# Mutating an antibody Fv against a Flavobacteriales Rieske domain

The target was a Rieske 2Fe-2S domain-containing protein from a Flavobacteriales bacterium, possibly just one domain of it: MKFVNKIEWVQVYLALEAAERRIPLNGSEEVRIGARSFCMTRTPDGIFALGPKCPHQGFRLAGGKCEDGMLVCPLHRFAFDVKTGKGHGMHLDTFPVEIREDGVYVGVEKTVWEW

The starting design was this antibody Fv: VH: QVQLKESGPGLVAPSQSLSITCTVSGFSLTDYLVHWVRQPPGKGLEWLGIIAPLGFERYDSALMSRLSISKDNSKSQVFLKMNSLQSTDTAMYYCASDYYDGGIRLLYWGQGTLVTVSA VL: DVLMTQTPLSLPVSLGDQASISCRSSQILEDEDGDTDLEWYLQKPGQSPKLLIYKVSNRASGVPDRFSGSGSGTDFTLKISGVEAEDLGVYYCFQSFLLPYTFGGGTQLEIK

Residues are numbered sequentially along each chain, not by an antibody scheme. All structures and outcomes here came from a computer prediction, and real binding may differ.

The site had two sides. The heavy chain lay against a largely uncharged stretch of the target, including Gln57 to Phe59, Gly63 and Pro74 to His76. The light chain, with its acidic CDR-L1, faced the target's Arg32, Lys53 and Arg60.

## The heavy chain around target Leu75

The first candidate changed heavy leucine 33 to proline in CDR-H1, where the leucine had only grazed target Leu75. Predicted recognition of the target was poorer in this variant. The model could not place the antibody with confidence, so there were no new contacts to read. Proline restricts the backbone and lacks an amide hydrogen, so it may have distorted the loop.

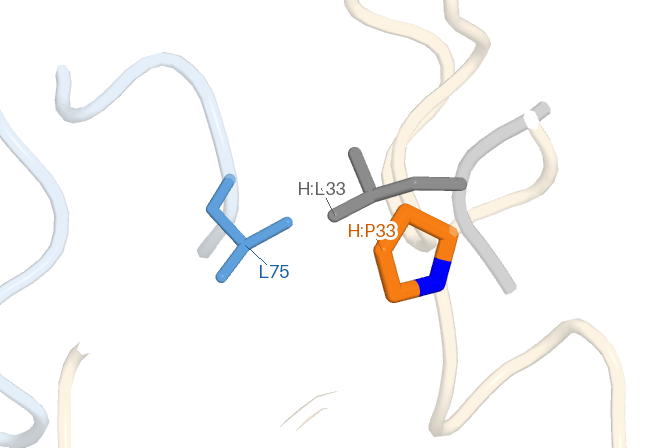
Heavy leucine 33 to proline beside target Leu75, with the old side chain gray, the new one orange and the target blue. In every panel, a dashed line is a polar contact in that particular model; the text counts only contacts that most of the models share.

Next came heavy arginine 58 to serine together with heavy tyrosine 100 to threonine. Arg58, in CDR-H2, had rested on target Gly63 and hydrogen-bonded to its backbone. Tyr100, in CDR-H3, had packed against target Gln57, Phe59 and Leu75 and hydrogen-bonded to the backbone of Gly58 and Phe59. On this prediction, the pair would make binding weaker. Again no reliable pose emerged. Two long side chains had become short ones, probably removing contact surface, but this candidate could not apportion the blame.

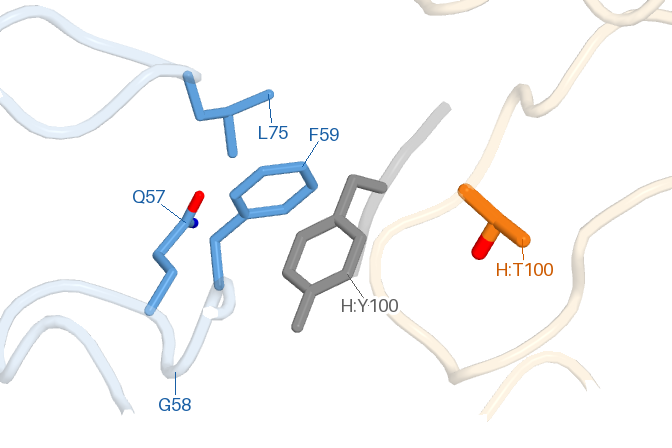
Heavy tyrosine 100 to threonine, overlaid on the earlier design's pose, with target Gln57, Gly58, Phe59 and Leu75.

The starting design was then mutated at heavy leucine 54 to tyrosine. This CDR-H2 leucine had lain against target Leu75, His76 and Arg77. The mutation seemed to help predicted binding, and the candidate became the best design so far. Tyr54 kept the His76 and Arg77 contacts, while heavy Leu33 settled onto target Leu75 and light Glu32 slipped off target Pro52. An aromatic ring plausibly suits histidine and arginine neighbours better than leucine does, since both offer flat groups to stack against.

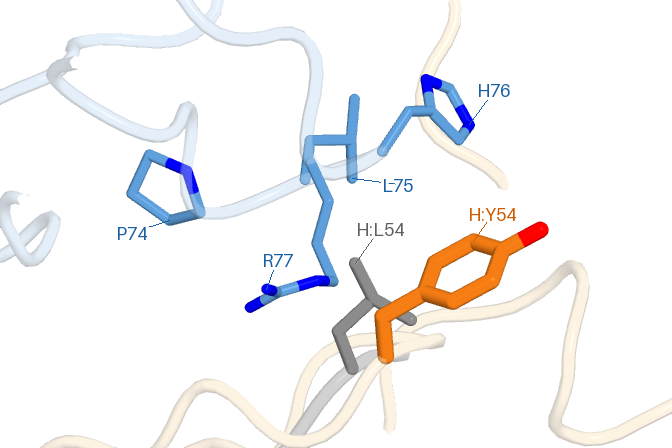
Heavy leucine 54 to tyrosine, with target Pro74, Leu75, His76 and Arg77.

## The light chain at target Arg32 and Arg60

With heavy Tyr54 retained, a candidate combined light isoleucine 28 to aspartate with light phenylalanine 97 to tyrosine. Ile28, in CDR-L1, had hardly reached target Arg32, while Phe97, in CDR-L3, had packed on target Arg32 and Arg60. Once both mutations were made, the modelled interaction was strengthened, and both were carried forward.

Asp28 lay against target Arg32, forming a salt bridge and a backbone hydrogen bond with it. Tyr97 stayed on target Arg60 and hydrogen-bonded to Glu30, Arg32 and Arg60, and light Glu32 returned to target Pro52. Both mutations gave polar partners to a charged surface, which probably explains the gain, though their separate shares were unknown.

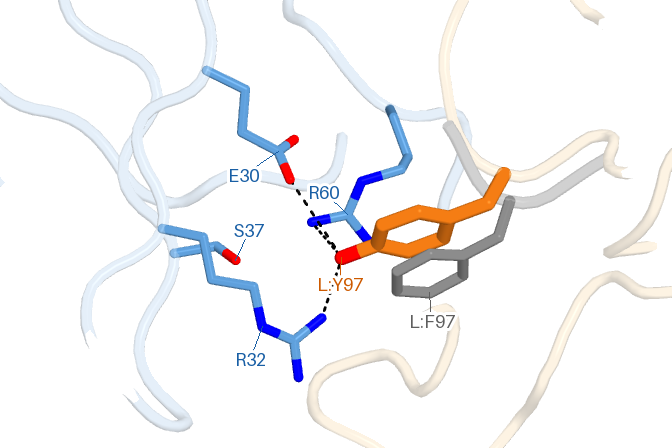
Light phenylalanine 97 to tyrosine, with target Glu30, Arg32, Ser37 and Arg60.

The following candidate took light tyrosine 97 to tryptophan, replacing the residue that hydrogen-bonded to target Glu30, Arg32 and Arg60. Predicted recognition was far poorer, so the tyrosine stayed. Trp97 packed on both arginines but made none of those hydrogen bonds. Light Asp28 also lost its packing on target Arg32, and light Glu32 ended up near the like-charged target Glu30. The bulkier ring probably disturbed its neighbours as well as giving up the hydroxyl.

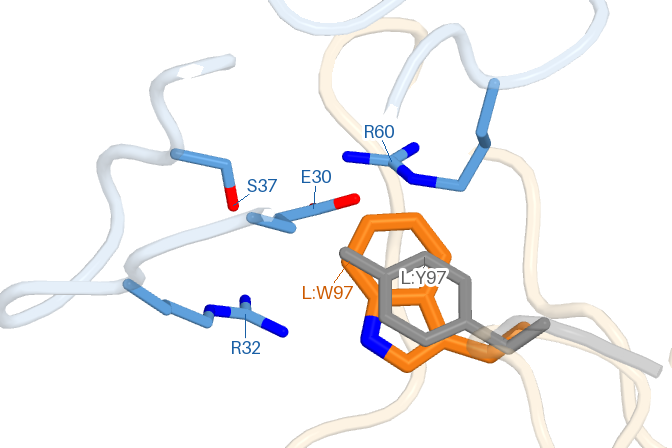
Light tyrosine 97 to tryptophan, with target Glu30, Arg32, Ser37 and Arg60.

## CDR-H3 at target Gln57, Phe59 and Leu75

Heavy tyrosine 100 to threonine was then tried alone. In the best design so far, the tyrosine lay against target Gln57, Phe59 and Leu75. The prediction was that this would make binding much weaker, and it gave no dependable pose. Threonine has a hydroxyl too, but is much shorter, suggesting that the reach and broad face of the ring were what mattered.

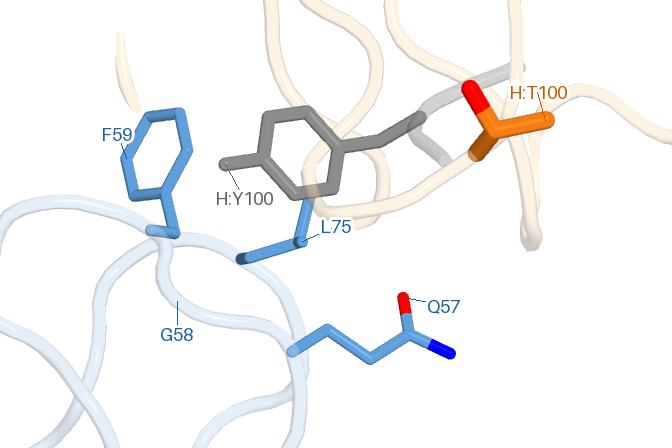
Heavy tyrosine 100 to threonine, with target Gln57, Gly58, Phe59 and Leu75.

Another candidate paired heavy leucine 33 to phenylalanine with heavy tyrosine 100 to serine. Both original residues had touched target Leu75, and the tyrosine also covered Gln57 and Phe59. The pair seemed to hurt predicted binding badly, again leaving the placement uncertain. Given the threonine result, losing the ring at heavy position 100 could have been enough, so Phe33 could not be judged separately.

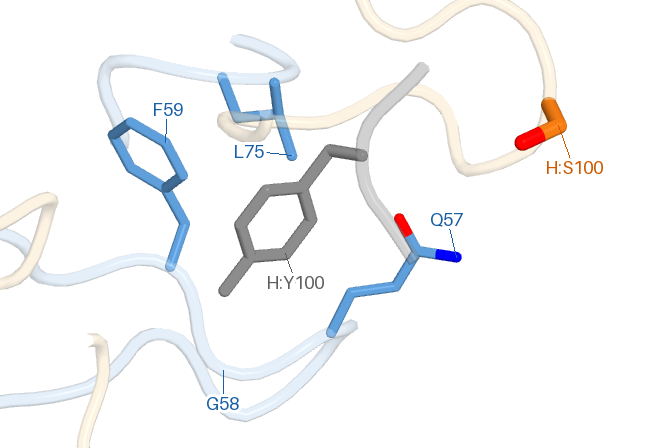
Heavy tyrosine 100 to serine, superimposed on the earlier design's pose, with target Gln57, Gly58, Phe59 and Leu75.

## Around target Lys53, Phe59 and Gly63

Light aspartate 31 to serine replaced a CDR-L1 residue that formed a salt bridge with target Lys53. With this mutation made, the computed interaction was undermined, and the aspartate was kept. Ser31 only brushed target Arg60, and a contact gained between heavy Pro53 and target Leu75 did not compensate. The lysine apparently benefited from this negative charge even with light Asp33 also paired to it.

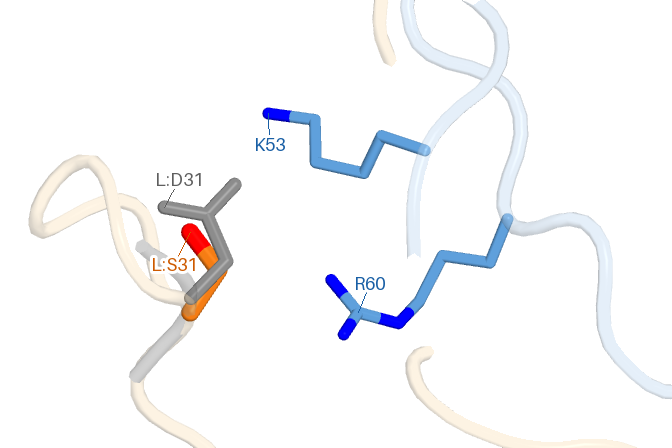
Light aspartate 31 to serine, with target Lys53 and Arg60.

Heavy isoleucine 104 to serine altered a CDR-H3 residue in only marginal contact with target Phe59. In this variant, recognition was predicted to be poorer. Ser104 was just as marginal, and heavy Pro53 again gained packing on target Leu75, so the contacts did not explain the loss. The isoleucine may have helped support its own loop.

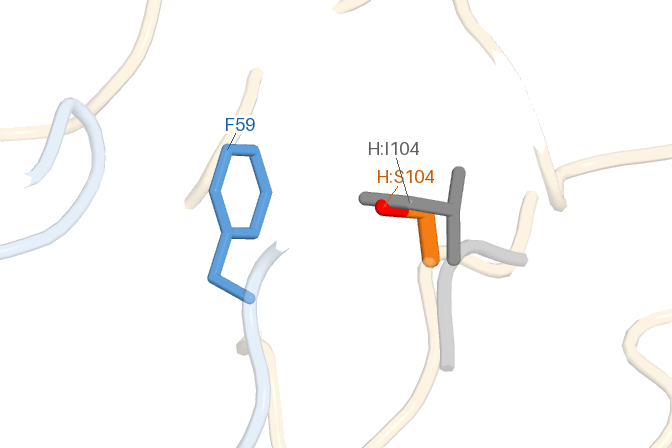
Heavy isoleucine 104 to serine, with target Phe59.

Heavy phenylalanine 56 to tryptophan was combined with light aspartate 31 to phenylalanine. Phe56, in CDR-H2, had sat on target Gly63 and Pro74, and Asp31 had paired with target Lys53. Together they were expected to make binding much weaker, and the model found no convincing arrangement. Removing the charge had already been costly with serine. Tryptophan may also have been too large, but it was not tested alone.

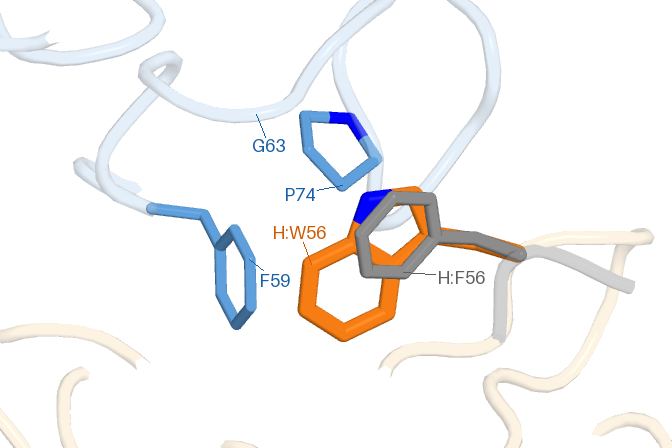
Heavy phenylalanine 56 to tryptophan, laid over the earlier design's pose, with target Phe59, Gly63 and Pro74.

## CDR-L1 and CDR-L3 at target Arg32

A further candidate changed light aspartate 28 to tryptophan and light tyrosine 97 to asparagine. The aspartate had formed the salt bridge to target Arg32, and the tyrosine had hydrogen-bonded to target Glu30, Arg32 and Arg60. These mutations seemed to hurt modelled binding and were dropped. Trp28 kept only the backbone hydrogen bond to Arg32, and Asn97 bonded only to that same arginine. Light Leu98 gained packing on target Arg32, and heavy Pro53 on target Leu75, but this evidently did not offset the lost charge pair and the shorter reach at light position 97.

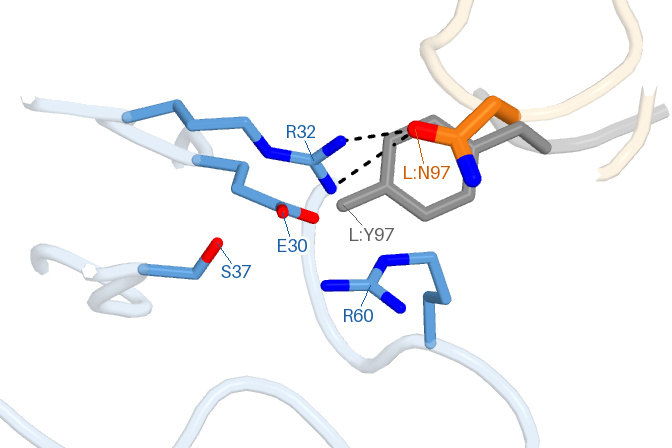
Light tyrosine 97 to asparagine, with target Glu30, Arg32, Ser37 and Arg60.

## Target Ala62, Gly63 and Leu75

Heavy arginine 58 to phenylalanine came next. In the best design so far, this arginine only skimmed target Gly63 and no longer hydrogen-bonded to it. Once the mutation was in, the predicted interaction was strengthened, and Phe58 was carried forward. Its ring packed on Gly63, and light Asp31 added packing against target Lys53. Glycine leaves the backbone exposed, and a flat ring probably covered it better than a flexible, charged side chain.

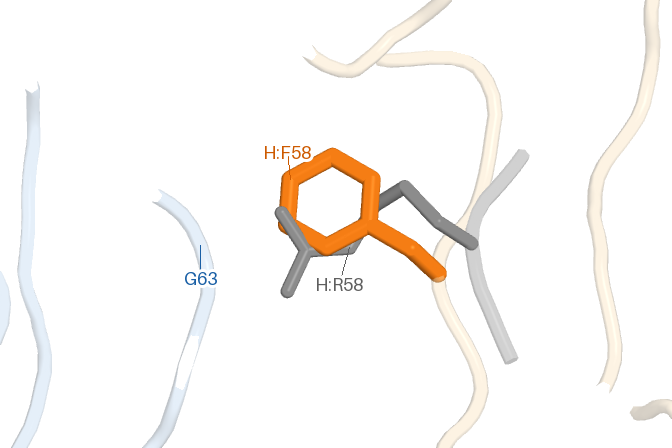
Heavy arginine 58 to phenylalanine, with target Gly63.

Heavy leucine 107 to glutamine was then paired with light leucine 99 to methionine. Leu107, in CDR-H3, had no consistent target contact, and Leu99, in CDR-L3, just reached target Ala62. Predicted recognition was better, so both mutations were kept. Gln107 still had no steady contact, Met99 still only grazed Ala62, and light Asp31 lost its extra packing on target Lys53. The contacts offered no explanation, and neither mutation could be credited alone.

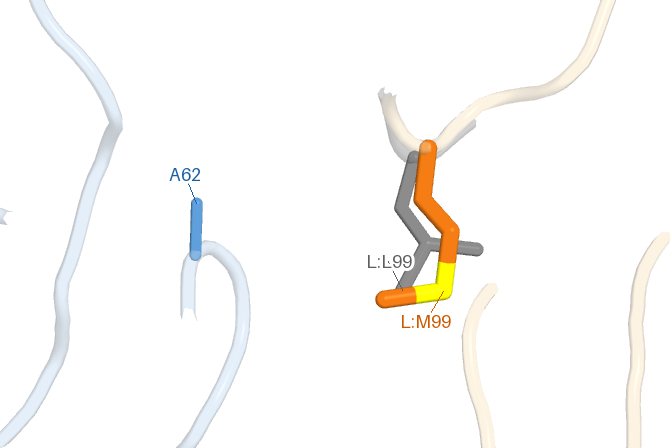
Light leucine 99 to methionine, with target Ala62.

Heavy proline 53 to leucine replaced a CDR-H2 residue resting on target Leu75. By this prediction it would make binding weaker, so the proline remained. Leu53 touched both target Leu75 and His76, so the wider contact did not translate into a gain. The proline's rigidity may have helped hold the loop that presented heavy Tyr54, Phe56 and Phe58.

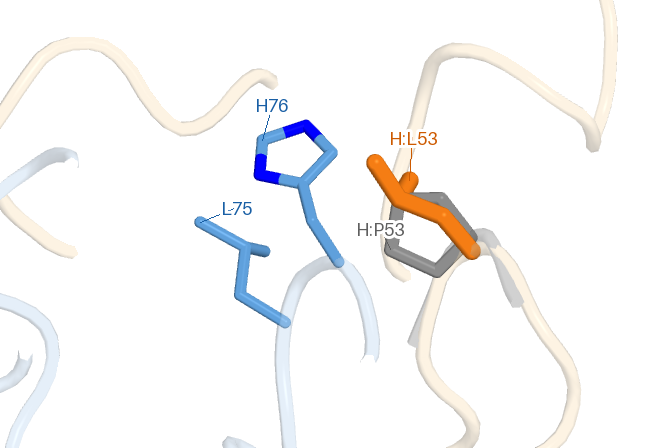
Heavy proline 53 to leucine, with target Leu75 and His76.

## What this target wants from a binder

The best design overall carried heavy Tyr54, Phe58 and Gln107 with light Asp28, Tyr97 and Met99. It was predicted to bind far better than the start, with a confidently modelled interface: VH: QVQLKESGPGLVAPSQSLSITCTVSGFSLTDYLVHWVRQPPGKGLEWLGIIAPYGFEFYDSALMSRLSISKDNSKSQVFLKMNSLQSTDTAMYYCASDYYDGGIRLQYWGQGTLVTVSA VL: DVLMTQTPLSLPVSLGDQASISCRSSQDLEDEDGDTDLEWYLQKPGQSPKLLIYKVSNRASGVPDRFSGSGSGTDFTLKISGVEAEDLGVYYCFQSYLMPYTFGGGTQLEIK

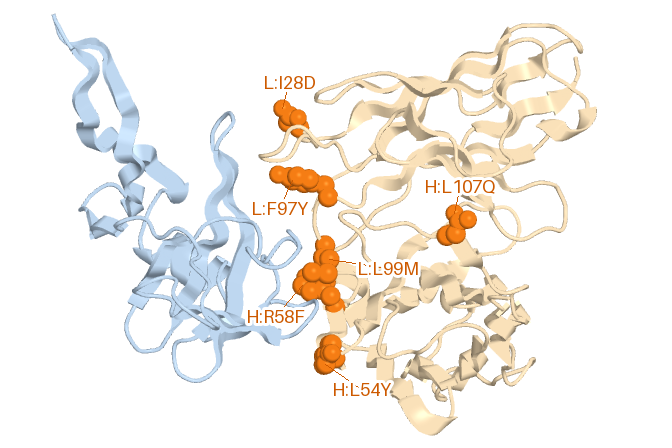
The whole final complex, with the target pale blue, the binder pale orange and side chains that differ from the start as orange spheres.

On the heavy side, the predictions favored aromatic rings: Tyr100 across target Gln57, Phe59 and Leu75, Tyr54 against target His76 and Arg77, and Phe58 over target Gly63. Heavy Phe56 covered target Gly63 and Pro74, while heavy Leu33 and Pro53 flanked target Leu75.

On the light side, they favored acids and hydrogen bonds: Asp28 at target Arg32, Asp31 and Asp33 at target Lys53, Glu32 at target Arg60, and Tyr97 linking target Glu30, Arg32 and Arg60. Light Asp33 and Glu32 were never mutated, so their roles rested on modelled contacts alone.

The predictions argued most strongly against a small residue at heavy position 100 or tryptophan at light position 97. They also disfavored removing the charge of light Asp31, putting proline at heavy position 33, and swapping heavy Pro53 for leucine or heavy Ile104 for serine.